Designing a nanobody against a BsuPI domain protein

The target is the intracellular proteinase inhibitor BsuPI domain-containing protein from Bacillus coahuilensis.

Target sequence: MLKKFMYMVSLCLIVLSGCGTTEDSTIEGENGNGHSGIVAGEVESMLEETGDLTYVYTVKNQTEDEIPLSFTSSQRYDFELTNETGEVVYLHSSVTSYLQQLGEETIGQGEMLEYPIDITQVGLESGDYTLKAWMTPTDGPMYDSTIDISVE

Starting nanobody, numbered sequentially along its chain: QVQLVESGGGLVQAGGSLRLSCAVSGRSLSTNAAGWFRQAPGKEREFVATIMGLTGETLYADSVKGRFTISRDTAKNMVFLQMNSLKIEDTALYYCAVSENIGVSRRRSASAYDYWGQGTQVTVSS

Folding the sequences together gives this model.
């Protein structure tokens, strides 16, 4: 409950910060294109399978401006697996060590960040799960993406 | 240790083609970004092309779009630059570069790359 609330609040705040530059770019003609791989004036996040239980999490800046992100550690992203009953059965940050140093990432206009996700060693039971990934800047989680996966 | 060895440079007539190769050891091109930069005499080093490690997504300098193609062979851990329709302005020392970190931002900037080769000379004659 508390974790879900923190995600929602932090994401809204960061999105407003990141989207503050959209007003400077006219996005006329992007109407009706929806999420066809380009969402005008927004950051696009995606999860794609790259192999059996391996994925890539990507964050693409489709806005007209650079997007600076600040970090309080070497962590840049996180991900979790939720089972069919809504229980979180894996949180990557809970089993990962990070360097305690401040950092910055700037996503240039039209550029993309990419992060690997490998859950082959998590030891998941057979069943259906939801995989969710997000970036972890100082102001809270941003740019979440979710896919459903099945483990045999 | 990380080593980058460029090859394939040489003298070529304008309108011709040349293919550069870069053999990478000590880092994996299936995870780390790789790029090509060039430096002409009296000029600053400039971005040419980059390829992301995980997705293989590419970016090009405007001056080479449509003429140059970056590619890689992750099994051999090599990155390539196919250069077509060469112009005299393409004459430069071409460098291969590889990032240390995954998820590198600002990949058009030389500062995004931690490891560099010695360069291979491309000379385009009229």
């Amino acid at each position: 409950m508390l974790k879900k609330f923190m995600y929602m609040v932090s994401l809204c705040l960061i999105v407003l910060s990141g989207c503050g530059t959209t007003e400077d770019s006219t996005i006329e003609g992007e109407n009706g294109n929806g999420h066809s791989g380009i969402v005008a004036g927004e950051v696009e996040s995606m999860l794609e399978e790259t192999g059996d239980l391996t994925y890539v999490y990507t964050v693409k800046n489709q806005t007209e401006d650079e997007i600076p992100l600040s970090f309080t550690s070497s962590q840049r992203y996180d991900f979790e697996l939720t089972n069919e009953t809504g229980e979180v059965v894996y949180l990557h940050s809970s089993v990962t060590s990070y360097l305690q140093q401040l950092g910055e990432e700037t996503i240039g206009q039209g550029e993309m960040l990419e992060y690997p996700i490998d859950i082959t060693q998590v030891g998941l039971e057979s069943g259906d799960y939801t995989l969710k990934a997000w970036m972890t800047p100082t102001d809270g989680p941003m740019y979440d993406s979710t896919i459903d996966i099945s483990v045999e | 240790q990380v080593q980058l060895v460029e090859s394939g440079g040489g003298l070529v007539q304008a309108g011709g083609s040349l293919r550069l190769s870069c053999a990478v050891s000590g880092r994996s091109l299936s995870t780390n970004a790789a790029g090509w930069f060039r430096q002409a005499p009296g000029k600053e080093r400039e971005f040419v092309a980059t390829i992301m490690g995980l997705t293989g997504e590419t970016l090009y300098a405007d001056s080479v779009k449509g003429r140059f193609t970056i590619s890689r062979d992750t099994a051999k851990n090599m990155v390539f630059l196919q250069m077509n329709s060469l112009k005299i302005e393409d004459t430069a020392l071409y460098y291969c570069a590889v990032s240390e970190n995954i998820g590198v931002s600002r990949r058009r900037s030389a500062s995004a790359y931690d490891y560099w080769g010695q360069g291979t000379q491309v000379t385009v004659s009229s």

All structures and binding outcomes here are computed predictions, not measurements.

1. The first step combines E57R in CDR2 with G103D, R107H and R108G in CDR3. These changes are predicted to decrease the binder's affinity sharply. In the starting design, which remains the current lead, Glu57 rests against the target's Met112, Gly103 makes a backbone hydrogen bond with target Glu114, and Arg108 forms a salt bridge with target Glu111. Arg107 only grazes the surface. The variant has no reliable docking position, and we cannot single out one mutation as the cause.

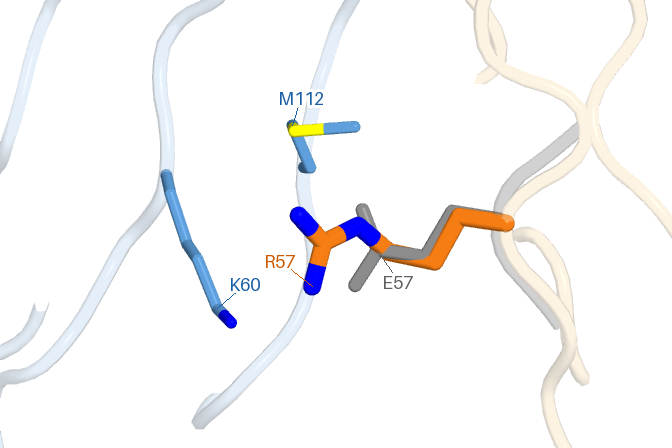
E57R near target Lys60 and Met112, overlaid on the earlier pose, with the old side chain gray, the new one orange and target residues blue. These views use one predicted model apiece and draw its polar contacts as dashes; the text follows the consensus of the predictions, so the two can differ.

2. Our calculations indicate that L54E, in CDR2, strongly disfavors complex formation. The binder's Leu54 lies against target Val56, Glu114, Tyr115 and Pro116, and its backbone hydrogen-bonds to Glu114. Glutamate would bring a negative charge into a largely nonpolar patch beside another acid, which may be why no convincing complex emerges.

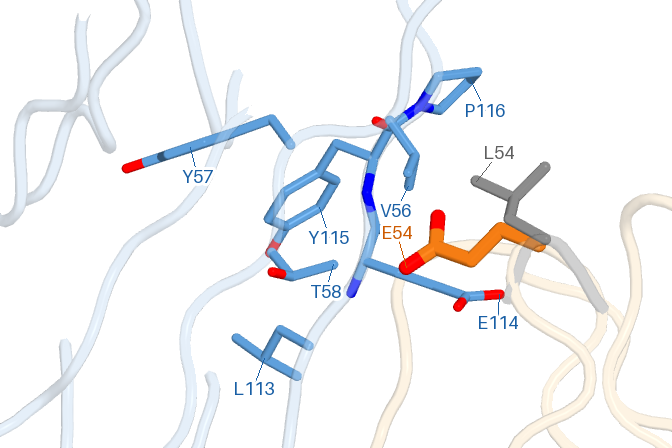
L54E overlaid on the earlier pose, near target Val56, Glu114, Tyr115 and Pro116.

3. My expectation from the model is that R108P weakens binding greatly. Proline cannot replace the salt bridge from the binder's Arg108 to target Glu111, and it also restricts the CDR3 backbone. Either effect could explain why the variant's placement becomes uncertain.

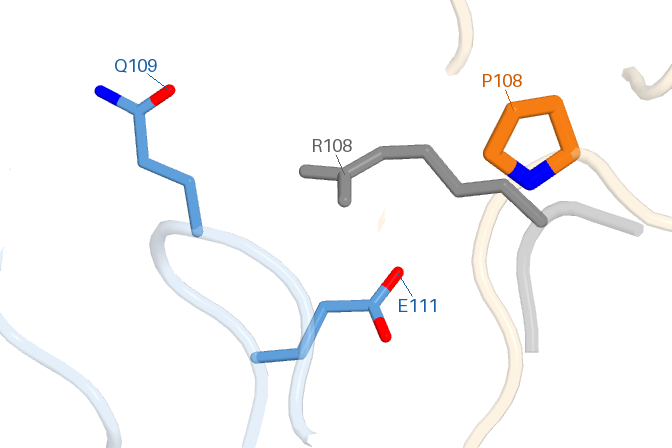
R108P overlaid on the earlier pose, near target Gln109 and Glu111.

4. Within the binder's CDR3, the S105H change is predicted to lower affinity severely. Ser105 hydrogen-bonds to target Glu105 and to the backbone of target Thr106, against which it also packs. A histidine ring is probably too large to reproduce these close contacts, and the variant cannot be docked with confidence.

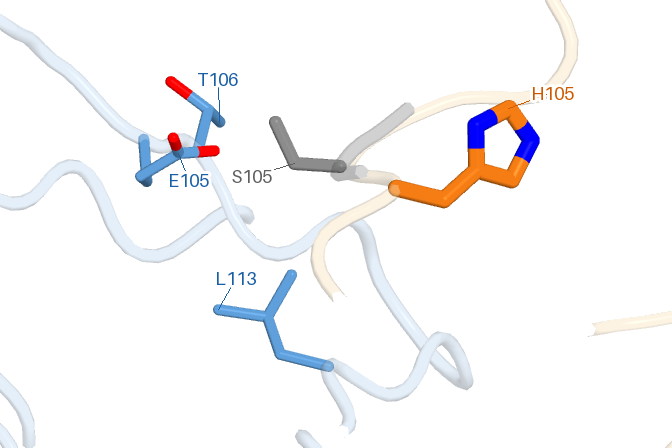
S105H overlaid on the earlier pose, near target Glu105, Thr106 and Leu113.

5. The calculations indicate that L54M strongly disfavors the complex. Methionine keeps the position hydrophobic, yet no dependable pose is found. Together with step 2, this suggests that the target patch around Val56 and Pro116 prefers the branched shape of leucine as well as its nonpolar character.

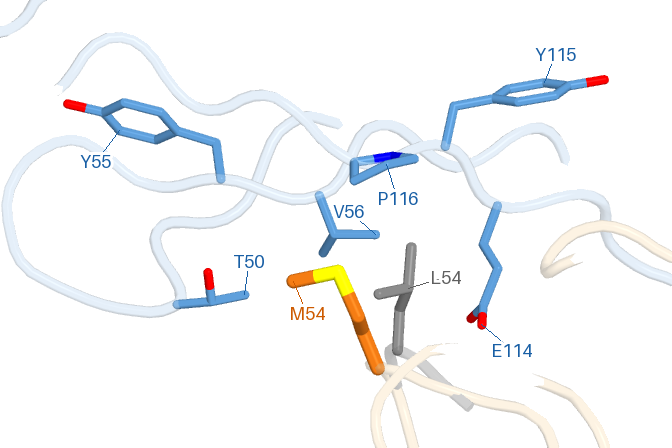
L54M overlaid on the earlier pose, near target Val56, Tyr115 and Pro116.

6. Going by the prediction, E57A, I102Y, R106Y and S111D together strengthen binding. Where the binder's Ile102 met only target Pro116, Tyr102 also reaches target Tyr115. Tyr106 exchanges arginine's salt bridge to target Glu66 for a hydrogen bond and adds packing on target Gly108. Ala57 keeps little contact with target Met112, while Asp111, unlike the serine it replaces, brushes target Lys3. The binder's Ser105 and Arg108 gain contacts too. Broader aromatic packing is a plausible benefit, though the credit belongs to the set. All four mutations pass into the current lead.

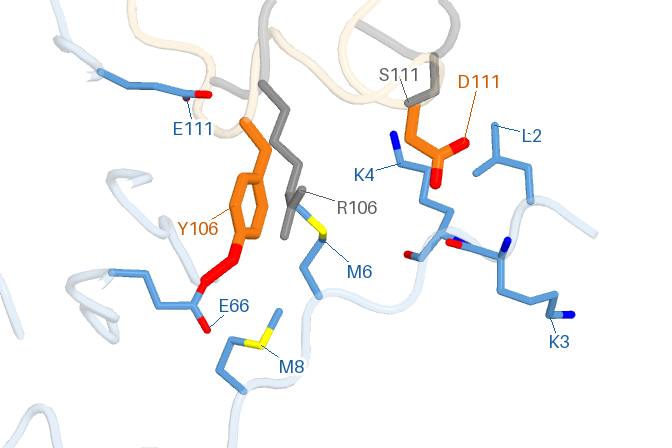
R106Y and S111D, with target residues including Lys3, Glu66 and Glu111.

7. The CDR3 changes Y106R, R107E and D111S are predicted to decrease affinity greatly. The binder's Arg106 recovers its salt bridge to target Glu66 but lacks tyrosine's packing on target Gly108. Glu107 hydrogen-bonds to the backbone of target Met112, while sitting close to the like charge of target Glu111. Ser111 gives up the faint contact with target Lys3. The binder's Ser105 and Arg108 also lose contacts, so the cost may be spread across the loop.

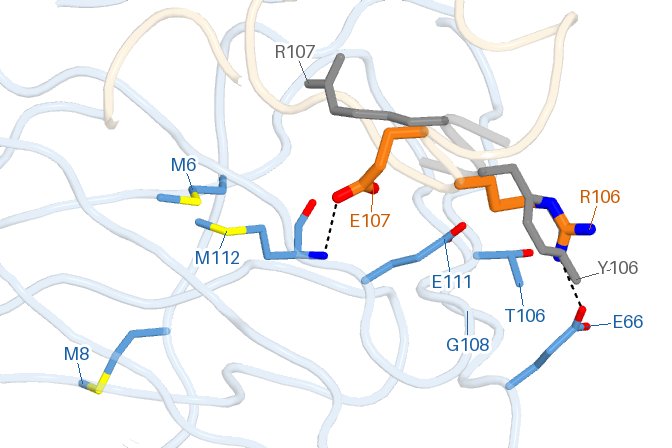
Y106R and R107E, with target residues including Glu66, Thr106, Glu111 and Met112.

8. Our calculations indicate that G53R, G103R, R107P and A110F strongly disfavor complex formation. In the current lead, the backbones of Gly53 and Arg107 hydrogen-bond to target Glu114 and Glu111, respectively. Gly103 lies lightly against the target, and Ala110 makes no lasting contact. Added bulk or proline's backbone constraint could disturb this arrangement, but the variant yields no trustworthy pose to tell us which.

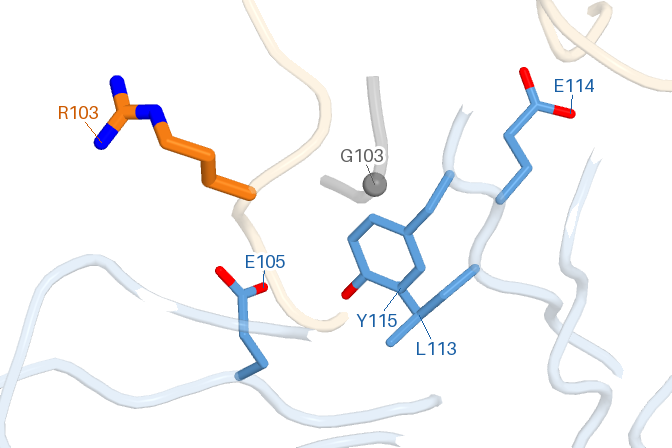
G103R overlaid on the earlier pose, near target Glu105, Leu113, Glu114 and Tyr115.

9. I expect from the model that S105L, R107Y, R108M and D111Q weaken binding greatly. The set removes the binder's Ser105 hydroxyl, a hydrogen-bonding group beside target Glu105 and Thr106, and the Arg108 charge that pairs with target Glu111. It also replaces the binder's Arg107 and the peripheral Asp111. No reliable complex results, perhaps because nonpolar side chains suit this polar surface poorly.

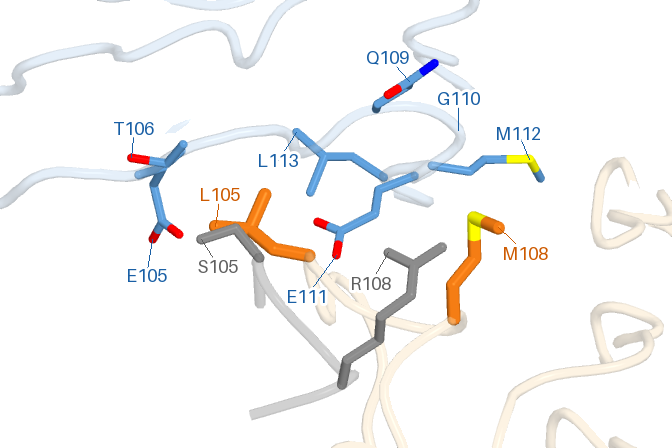
S105L and R108M, with target residues including Glu105, Thr106, Gln109 and Glu111.

10. Within the binder, the S105G change is predicted to decrease affinity. Serine engages target Glu105, Thr106 and Leu113, whereas glycine holds no steady contact. The binder's neighboring Tyr106 also loses its contacts with target Glu66, Gly108 and Glu111. Serine thus appears to anchor this part of CDR3: histidine may be too large, but glycine offers too little.

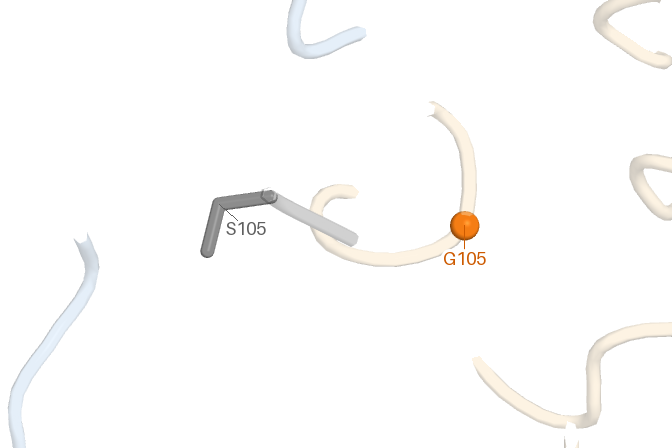
S105G, with the earlier binder laid onto the new pose and no target residues drawn.

11. The calculations indicate that R107E alone strongly disfavors the complex. The binder's Arg107 makes a backbone hydrogen bond to target Glu111, and the variant has no credible pose. Repulsion from that target acid may contribute, but this tests glutamate only alongside the current lead's Ala57 and Tyr106.

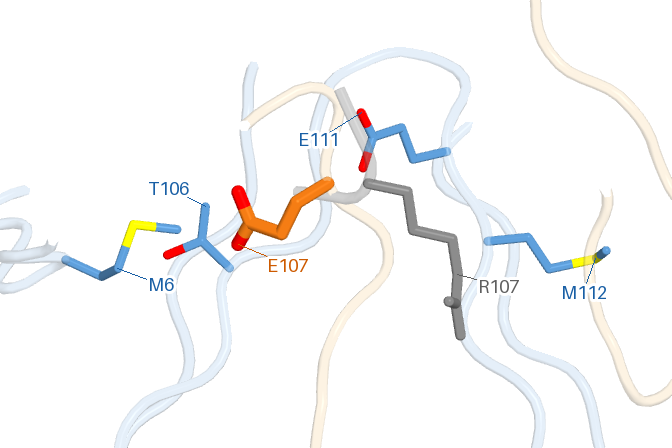
R107E overlaid on the earlier pose, near target Thr106, Glu111 and Met112.

12. My reading of the prediction is that M52F, L54V and L59F, all in CDR2, weaken binding greatly. The binder's Met52 lies along target Met112, Leu113 and Glu114, Leu54 covers the neighboring patch, and Leu59 rests on target Glu111. All three positions stay hydrophobic, yet the docking becomes unreliable. Two rigid rings and a shorter valine probably alter the fit, although their effects cannot be separated.

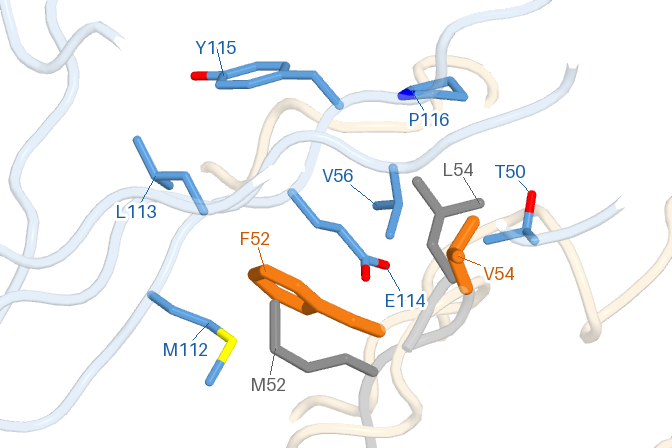
L54V and M52F, with target residues including Val56, Met112, Glu114 and Pro116.

13. The Y106K change is predicted to reduce the binder's affinity. Lysine keeps the packing on target Thr106 and the backbone hydrogen bond to target Glu111, but loses tyrosine's contacts with target Glu66 and Gly108. The binder's Arg107 also loses its backbone bond. It seems that a positive charge alone is not enough to engage Glu66.

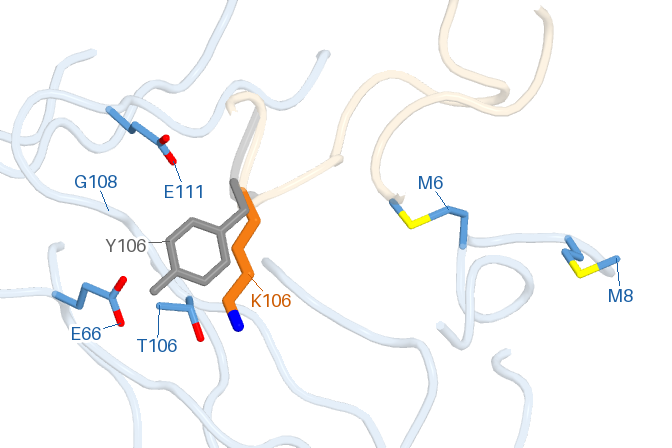
Y106K, with target residues including Glu66, Thr106, Gly108 and Glu111.

14. Our calculations indicate that A57T, V104S and S105G strongly disfavor complex formation. The binder's Ala57 only skims target Met112, and Val104 only skims target Glu105 and Leu113. Losing Ser105 was already costly in step 10. Here no pose can be trusted at all, suggesting that one or both accompanying mutations add to the cost.

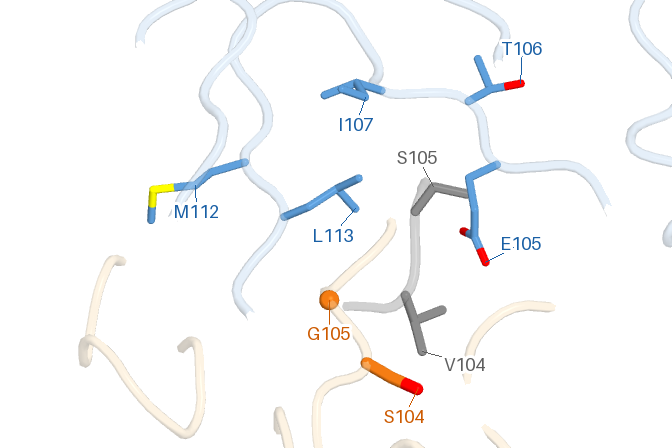
S105G and V104S overlaid on the earlier pose, near target Glu105, Thr106 and Leu113.

15. From the model, I expect A57E, Y106R and R107E to strengthen binding. The binder's Glu57 restores packing on target Met112. Arg106 forms a salt bridge with target Glu66 and a backbone-to-backbone hydrogen bond with target Thr106. Glu107 keeps the backbone bond to target Glu111, packs against it despite their like charges, and hydrogen-bonds to the Met112 backbone. The binder's Ser105 gives up one hydrogen bond. This variant differs from that of step 7 only in having Glu57 and Asp111, so the Arg106 and Glu107 pair apparently depends on one or both. All three mutations enter the current lead.

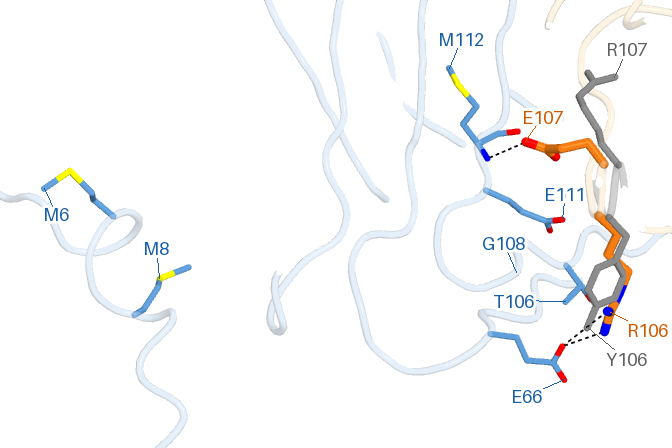
Y106R and R107E, with target residues including Glu66, Thr106, Glu111 and Met112.

16. Within the binder, the G103Q change is predicted to increase affinity. Gly103 makes a backbone hydrogen bond with target Glu114, whereas Gln103 merely brushes target Arg76 and Tyr115. The salt bridge from the binder's Arg108 to target Glu111 disappears as well. These contacts do not explain the gain, but Gln103 joins the current lead.

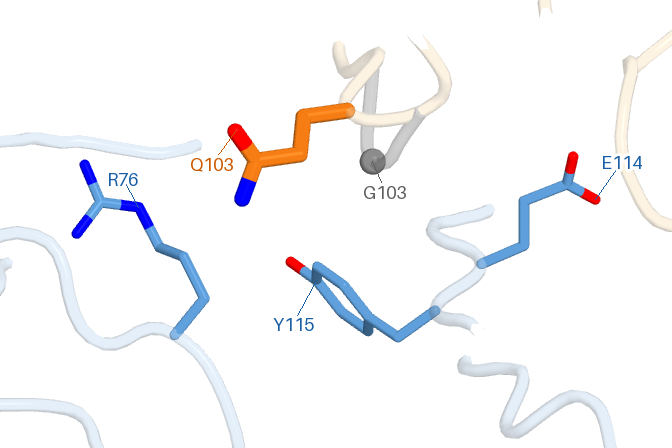
G103Q near target Arg76, Glu114 and Tyr115.

17. The calculations indicate that E57A, Y102V, R106Y and E107R strongly disfavor the complex. They replace the binder residues that pack on target Met112, Tyr115, Pro116, Thr106 and Glu111, and no dependable pose remains. Ala57, Tyr106 and Arg107 were compatible in step 6, so suspicion falls on the small Val102, or on a poor match between that trio and Gln103.

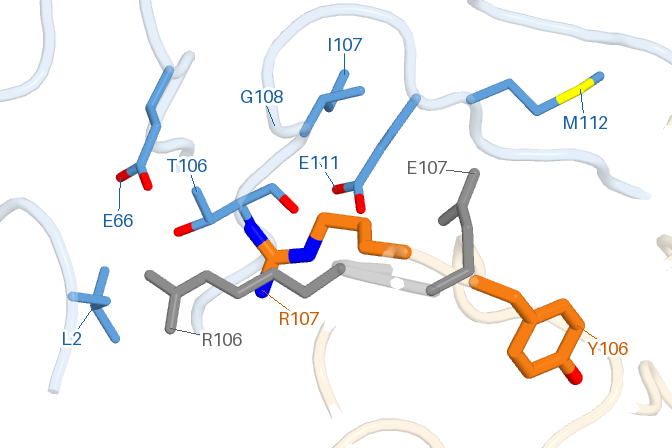
R106Y and E107R overlaid on the earlier pose, near target Glu66, Thr106, Glu111 and Met112.

The best design is the lead from step 16, which differs from the start by I102Y, G103Q, R107E and S111D. It is predicted to bind far better than the starting nanobody, with a confidently modelled interface.

Final sequence: QVQLVESGGGLVQAGGSLRLSCAVSGRSLSTNAAGWFRQAPGKEREFVATIMGLTGETLYADSVKGRFTISRDTAKNMVFLQMNSLKIEDTALYYCAVSENYQVSRERSADAYDYWGQGTQVTVSS

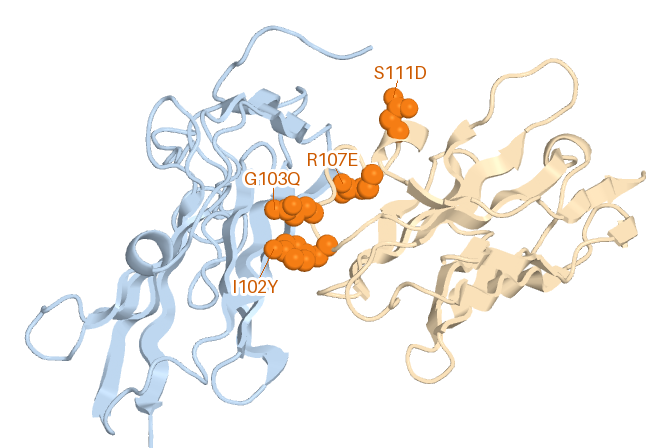
The whole final complex, with the target pale blue, the binder pale orange and side chains that differ from the start shown as orange spheres.

The predictions favor a binder that follows the target from Glu105 to Pro116, combining close packing with hydrogen bonds that often involve backbone atoms. In CDR2, they favor the original residues: Leu54 against target Val56, Tyr115 and Pro116, Met52 and Glu57 against target Met112, and Gly53, Leu54 and Thr55 hydrogen-bonding to target Glu114.

In CDR3, they favor an aromatic Tyr102 over target Tyr115 and Pro116, glutamine at binder position 103, and a small hydroxyl side chain at 105 facing target Glu105. The binder's Arg106 lies on target Thr106, and its Arg108 meets target Gln109 and Glu111, although neither keeps a salt bridge in the final model. The binder's Glu107 is favored only in the company of its Glu57, Arg106 and Asp111, so these are best treated as a group.

The models argue against adding charge or changing shape at binder position 54, enlarging or removing the Ser105 side chain, and placing lysine at 106 or proline at 108. They also warn against choosing residues by charge alone, since even beside a target acid, the preferred side chain depends on the rest of the binder.